Designing a minibinder against lipoprotein LppE

The target is lipoprotein LppE from Mycobacteriaceae: MRGAALWLPTAMAVVAASACSTPPSALGTRTAEVRIADGSAERFPVICNQYEWQWIIETPESDPGFTAIVNTGETVTAELVHLRGVDGFSGTFGRDVVGEGTARVDNGVFHISGTAFGGTEDDPAAMLDREFRISTDC

The starting binder, our first baseline: RRRISPATMRLFNELIDKLEQSMRTDDFREIRQEAEEKLKEMEDELEAKGDFEEVEGLKKVKDFIEERFEFFFRRRRHRRRRRRRRQ

The two are predicted to dock like this:
């Protein structure tokens, strides 16, 4: 048997300690998790505002950041997702204009996903489709 | 499946940027007017070329953008009415 057992105890101890020490923001800031295609999840502070049947979910900073609009009428629908420099991607979903989008609310969490159309940091003039996934506990 | 041209897509993104700017500034009416002027310029250009399929795509952009500006306008009026009730 090889000495692989020496690595397991150290890793488990570090993970357990980290999980217990992260309280919610003292300022009451809500967060969103955003993923572009198969990229890493990124966390953003968000401000969520509701007026009538619409929720506007936006990052305080414009870039990197996003804006999302969700209607919560008879059905929950995604109306706009505008991604600005998220994982090097900037693109737009607009209902009935460009891209695809769906939204749902499960146990107080908004889930917004679809395909946005736009460009990348390396080629801003590109016209690409990229999947997006956004979740937030507004 | 439905696609808009690169030119109409660039206009759409520009108008989304203006919409977002209008949420952050006091220049709502000026920004809305600029957006309407750009939509009219593109519409006139496409009609002059006889590109009626693209005119239909631009109408979808126009409807989307105008609905969003009207929503923000109503929200601004709601804030003003709330202030009056508190006085």
């Amino acid at each position: 048997m090889r000495g692989a057992a020496l690595w397991l105890p150290t890793a488990m101890a570090v993970v357990a300690a980290s999980a217990c020490s992260t309280p919610p923001s003292a300022l009451g800031t809500r967060t969103a998790e955003v993923r572009i295609a198969d990229g890493s999840a990124e966390r953003f502070p968000v401000i969520c505002n509701q007026y009538e049947w619409q929720w506007i979910i936006e990052t305080p900073e414009s870039d990197p950041g996003f804006t999302a609009i969700v209607n919560t009428g008879e059905t929950v629908t995604a109306e706009l997702v505008h991604l600005r420099g998220v994982d090097g991607f900037s693109g737009t979903f607009g209902r009935d204009v460009v891209g695809e989008g769906t939204a749902r609310v499960d146990n107080g969490v908004f889930h917004i996903s679809g395909t946005a159309f736009g460009g990348t940091e390396d080629d801003p003039a590109a016209m690409l489709d990229r999947e997006f996934r956004i979740s937030t506990d507004c | 499946r439905r696609r808009i041209s690169p030119a109409t897509m660039r206009l759409f993104n520009e108008l989304i940027d203006k919409l977002e700017q209008s949420m952050r500034t006091d220049d709502f009416r000026e920004i809305r007017q600029e957006a309407e002027e750009k939509l009219k310029e593109m519409e006139d250009e496409l009609e002059a070329k006889g590109d009626f399929e693209e005119v239909e795509g631009l109408k979808k952009v126009k409807d989307f953008i105008e609905e969003r500006f009207e929503f923000f306008f109503r929200r601004r009026r709601h804030r003003r009415r709330r202030r009056r009730r508190r006085q």

All structures and outcomes here are computed predictions, not measurements.

The first mutant is P6T+R68Q. Binder P6 rests on target M127, while R68 grazes target Q54, I69 and E79. Its status: predicted affinity is about the same, so the baseline stays. T6 still meets M127 and Q68 still brushes I69, suggesting that neither original side chain is essential.

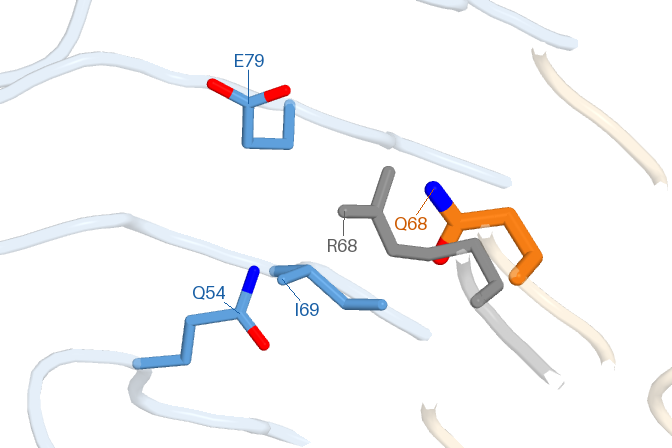
R68Q beside target Q54, I69 and E79, with the old side chain gray, the new one orange and target residues blue. Each close-up shows one of several predicted models, with close polar atoms joined by dashes; only those that persist from model to model count as bonds in the text.

In R1H+I16V+E20N, binder R1 starts out skimming target E100, and I16 lies against target L80 and H82. Binder E20 hydrogen-bonds to target T67 and H82 and forms a salt bridge with R84. The bottom line is poorer predicted binding. V16 keeps its partners, but the shorter, neutral N20 reaches only T67, so losing H82 and R84 may be the cost.

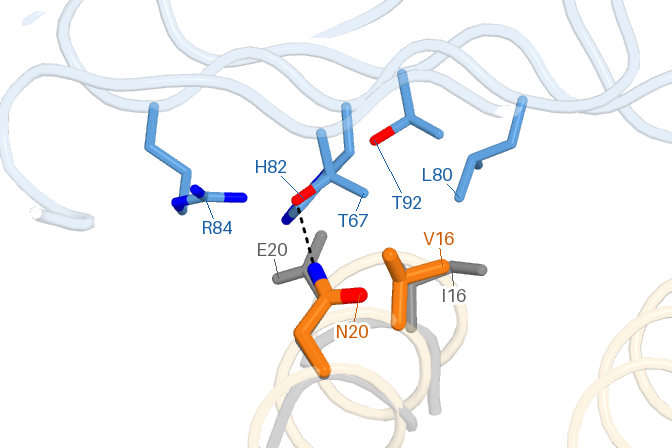
E20N and I16V with target T67, L80, H82, R84 and T92.

E20V+F64D replaces that same glutamate along with binder F64, whose ring covers target E79, L80, G94 and V97. With this pair, predicted binding weakens sharply. No reliable pose emerges. Plausibly, valine forfeits the polar bonds while aspartate puts a negative charge on a largely nonpolar patch beside E79.

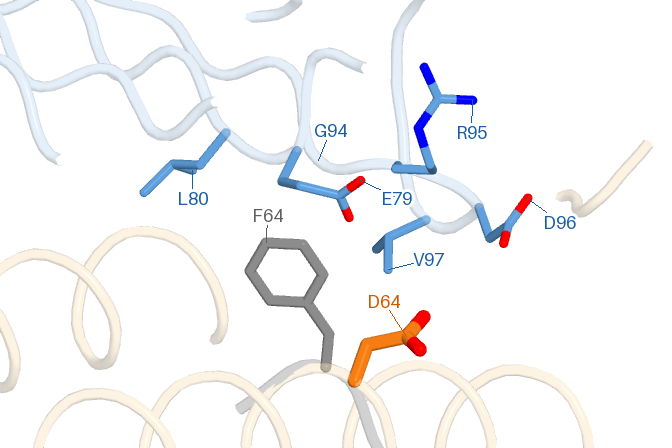
F64D overlaid on the baseline pose, near target E79, L80, G94 and V97.

I4Q+E20Q+M23K alters E20 plus binder I4 and M23, which just reach target V97 and E58, respectively. Our computational screen predicts essentially unchanged binding. Q20 keeps its bond to target T67 and its packing on H82 but loses the salt bridge. New links may compensate: Q4 bonds to the V97 backbone, and K23 pairs with E58.

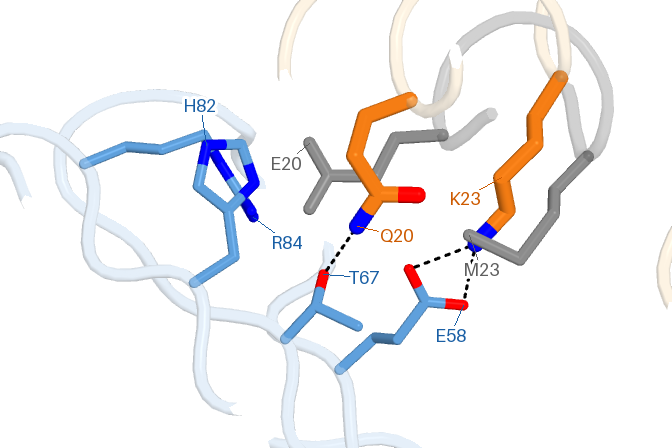
E20Q and M23K with target E58, T67, H82 and R84.

V61L+F71L+H78N falls in the binder's third helix, where V61 grazes target V97, F71 leans on target Y51 and Q54, and H78 also meets Y51. Its status: predicted affinity is far below the baseline. L61 packs against V97 and N78 hydrogen-bonds to Y51, but L71 retains only Q54. Losing the rings around that tyrosine may be responsible.

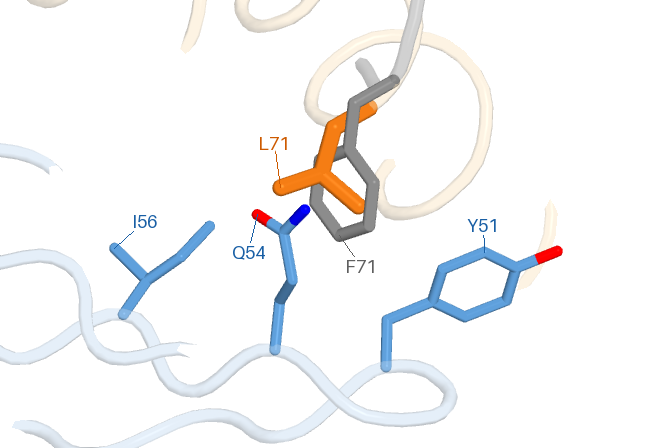
F71L with target Y51, Q54 and I56.

F12Y+F64Y adds a hydroxyl both to binder F64 and to F12, which lies across target T92, G94, V97 and V98. The bottom line is much poorer predicted binding. Both rings lose their packing on G94, and Y64 also leaves target L80 while bonding to the E79 backbone. This snug patch seems to accommodate polar ring tips badly.

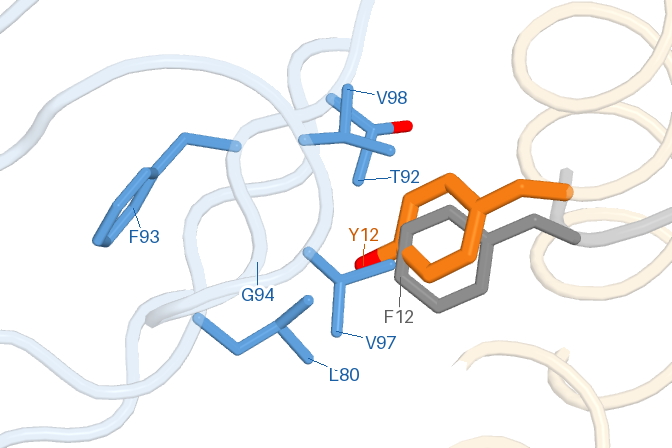
F12Y with target T92, G94, V97 and V98.

P6V+V61I+R68Q changes the binder's proline on target M127, its valine near V97 and its arginine near E79. With these substitutions, modelled binding weakens. V6 keeps M127, I61 settles against V97 and Q68 skims target I69, so the contacts offer no clear explanation.

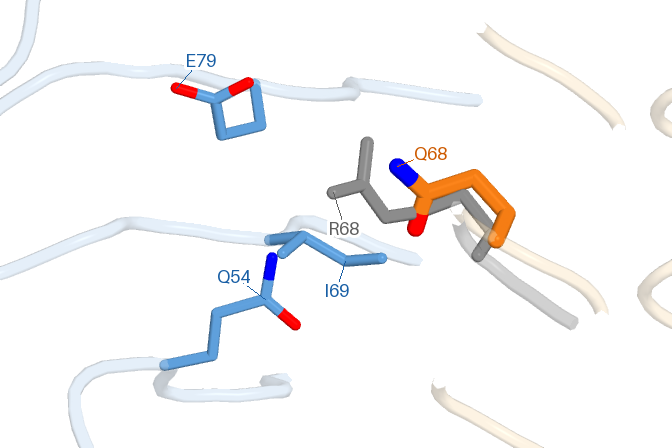
R68Q with target Q54, I69 and E79.

F12Y+F72Y modifies the binder ring over target G94 together with F72, which sits on target I56. Our screen predicts far weaker binding. Y12 now hydrogen-bonds to the G94 backbone, Y72 shifts to target I69, and binder I16 and E20 lose their respective holds on target L80 and T67. The hydroxyls may disturb the wider fit, though F12Y is never tested alone.

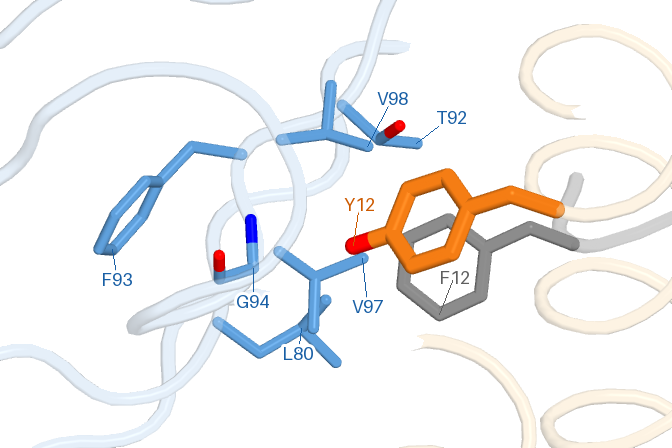
F12Y amid target L80, T92, G94, V97 and V98.

R24W+R74I+R75I replaces binder arginines: R24 near the like-charged target R84, R74 at the edge of target Y51 and E52, and R75 against target N49 and Y51. Its status: predicted affinity is roughly retained. The charge repulsion disappears, I74 meets Y51, and I75 contacts target N49 and I56. This end of the site appears to accept nonpolar side chains.

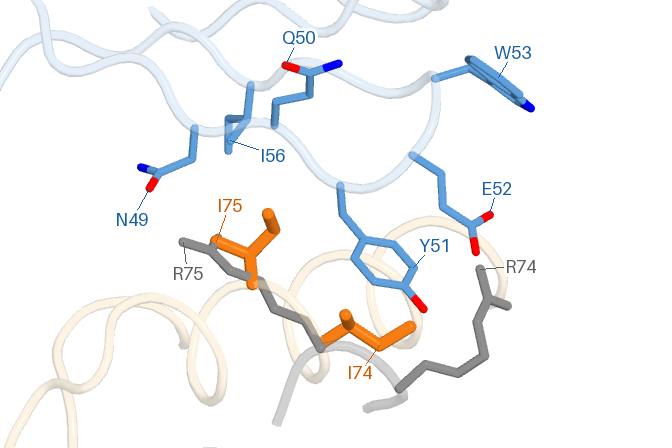
R75I and R74I with target N49, Y51, E52 and I56.

F12R+E20K+R74Q changes the binder's ring on target V97 and V98, its acid paired with R84, and its arginine near Y51. The bottom line is far poorer predicted binding. The binder has no dependable placement, probably because R12 brings charge to a nonpolar patch and K20 faces the positive R84.

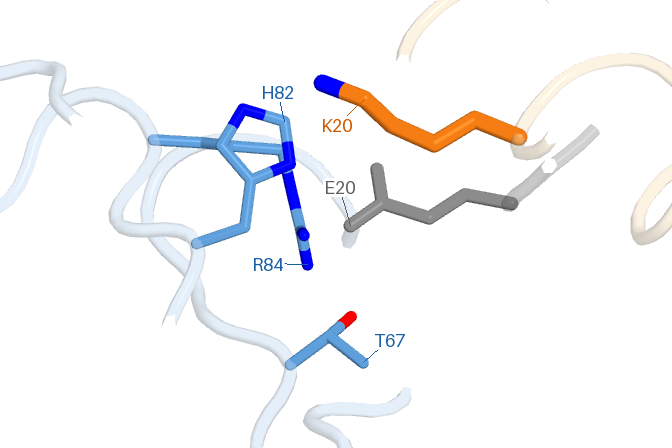
E20K overlaid on the baseline pose, near target T67, H82 and R84.

In I16Q+K60H, binder I16 starts against target L80 and H82, while K60 only brushes target D96 and V97. With this pair, computed binding weakens greatly. H60 remains peripheral, but Q16 loses L80, and binder F12 and F64 shed some packing. A polar amide likely suits this hydrophobic cluster poorly.

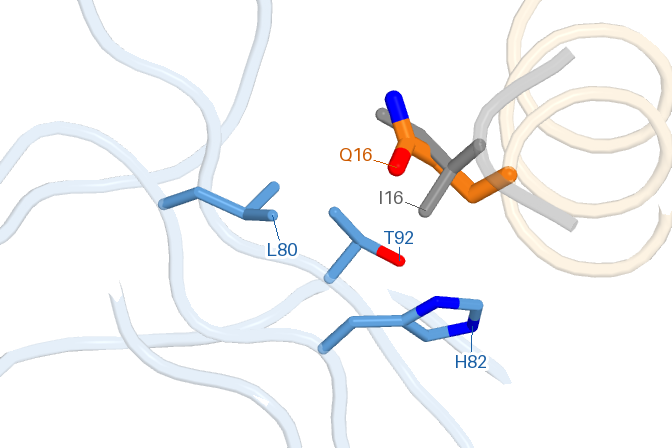
I16Q with target L80, H82 and T92.

R1H+F12I swaps binder R1, loosely near target E100, and the ring spanning target T92, G94, V97 and V98. Our screen predicts weaker binding. H1 makes no lasting contact and I12 holds only V98, suggesting that a branched hydrophobe cannot cover this surface as a flat ring does.

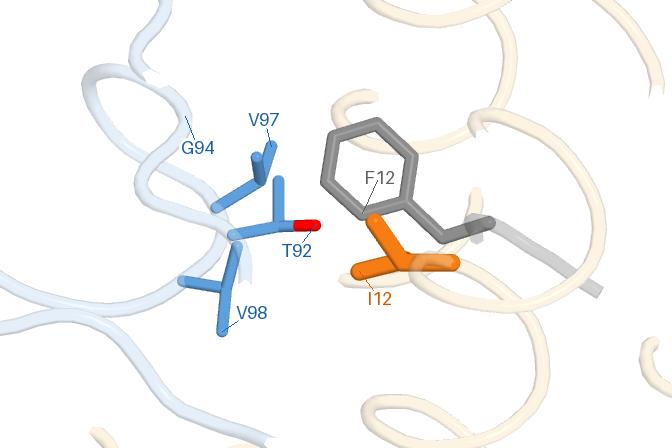
F12I with target T92, G94, V97 and V98.

D17R+R68H involves light contacts, binder D17 with target H82 and R68 with target Q54, I69 and E79. Its status: predicted affinity is greatly diminished. H68 packs against I69 and E79, while binder R75 and H78 let go of target N49 and Y51, respectively. Reversing the charge at position 17 might matter, but the contacts do not explain so large a drop.

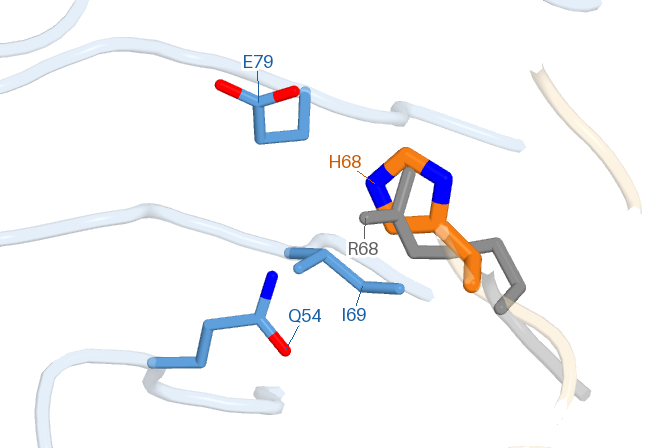
R68H with target Q54, I69 and E79.

N13D+M23N changes binder N13, hydrogen-bonded to target T92, and M23, which grazes target E58. The bottom line is improved predicted binding, and this mutant becomes the baseline. D13 keeps the T92 bond and N23 adds one to E58. An amide plausibly suits that acid better than methionine does, although either substitution could supply the gain.

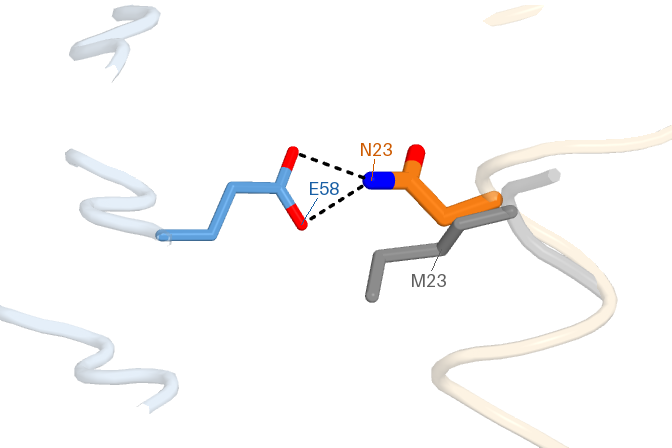
M23N with target E58.

On this background, N23K+F64R replaces the new partner of target E58 and the binder ring over target E79, L80, G94 and V97. With both, predicted binding weakens steeply. K23 forms a salt bridge to E58, as it did in a tolerated mutant earlier, so suspicion falls on R64. It pairs with target D96 and bonds to the backbone of target R95, but sits near R95's positive charge and abandons E79, L80 and G94.

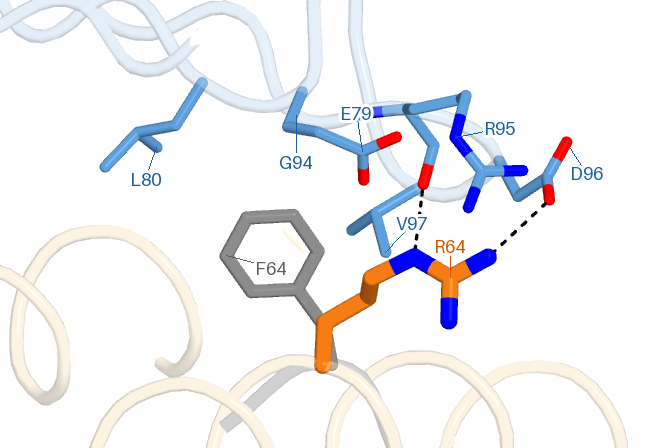
F64R with target E79, L80, G94, R95, D96 and V97.

I16A+F71L trims the binder's isoleucine by target H82 and its ring by target Y51 and Q54. Our screen predicts weaker binding. A16 scarcely reaches H82, L71 only skims Q54, and binder N23 loses its bond to target E58. The smaller side chains probably leave gaps.

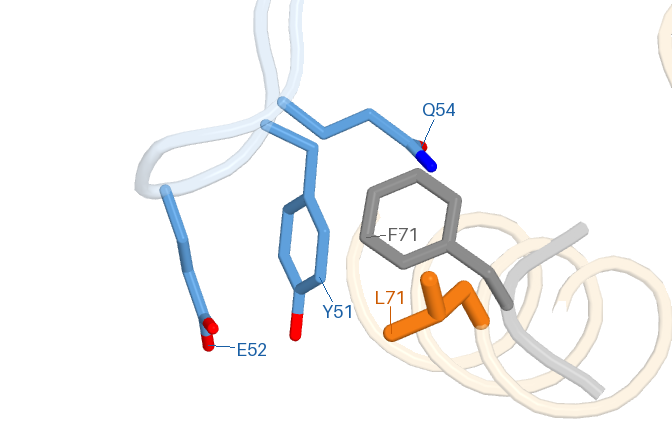
F71L with target Y51, E52 and Q54.

In M9A+K40A+R68K, binder M9 starts on target V98, F117 and M127, K40 has no stable target contact, and R68 pairs with target E79 in the current baseline. Its status: predicted affinity is about level, so the baseline stays. A9 still touches F117 and M127 and K68 preserves the salt bridge, which may explain the tolerance.

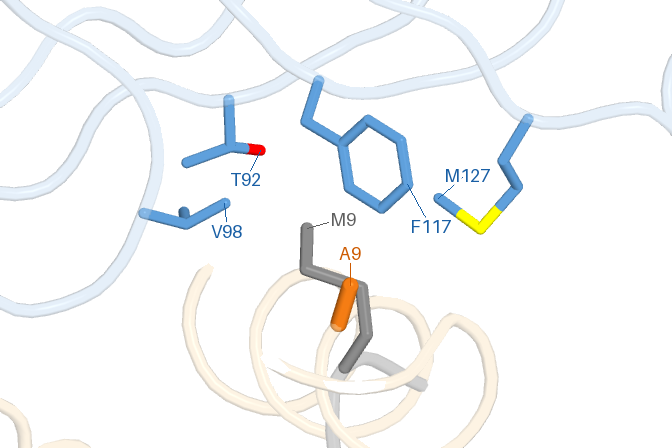
M9A with target T92, V98, F117 and M127.

V55L+R68K+R75L changes binder V55, off the interface, R68, paired with target E79, and R75, now against target Y51 and I56. The bottom line is improved predicted binding, and all three are kept. L55 stays clear of the target, K68 holds E79 while adding packing on target I69, and L75 lies against target N49 and Y51. Binder F71 also trades Y51 for I69. Better packing along this helix is a plausible cause, though no substitution can be credited individually.

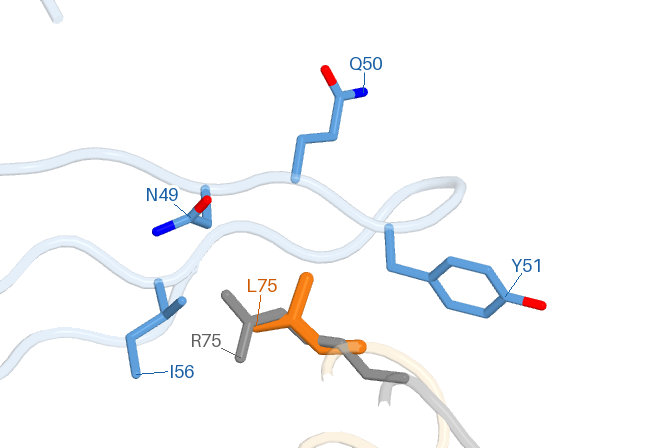
R75L with target N49, Q50, Y51 and I56.

The best predicted design overall carries N13D+M23N+V55L+R68K+R75L: RRRISPATMRLFDELIDKLEQSNRTDDFREIRQEAEEKLKEMEDELEAKGDFEELEGLKKVKDFIEEKFEFFFRLRRHRRRRRRRRQ

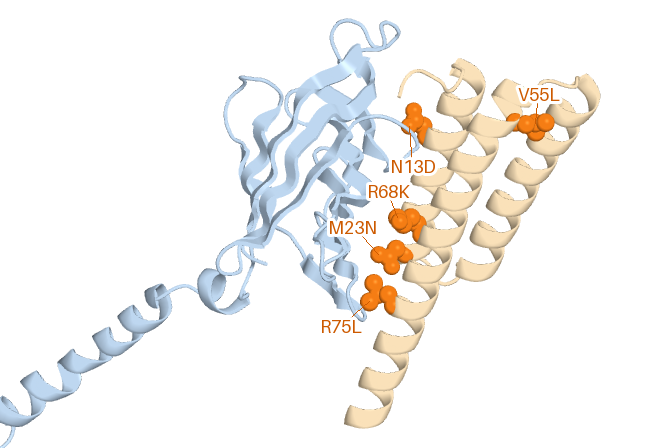
The final complex, with the target pale blue, the binder pale orange and side chains that differ from the start as orange spheres.

Against LppE, the predictions favor a hydrophobic center, with phenylalanines at binder positions 12 and 64 over target G94 and V97, and isoleucine at 16 beside target H82. Around it, they favor matched polar groups: glutamate at 20 for target T67, H82 and R84, aspartate at 13 for T92, asparagine at 23 for E58, and lysine at 68 for E79. Toward target Y51, I56 and I69, they favor keeping the binder's rings at 71, 72 and 78, with an aliphatic side chain welcome at 75. Position 9 appears more forgiving.

The predictions disfavor hydroxyls or charges at 12 and 64, smaller or polar residues at 16, leucine at 71, and positive charge at 17 or 20. Because every mutant combines substitutions, these preferences for individual positions remain inferences.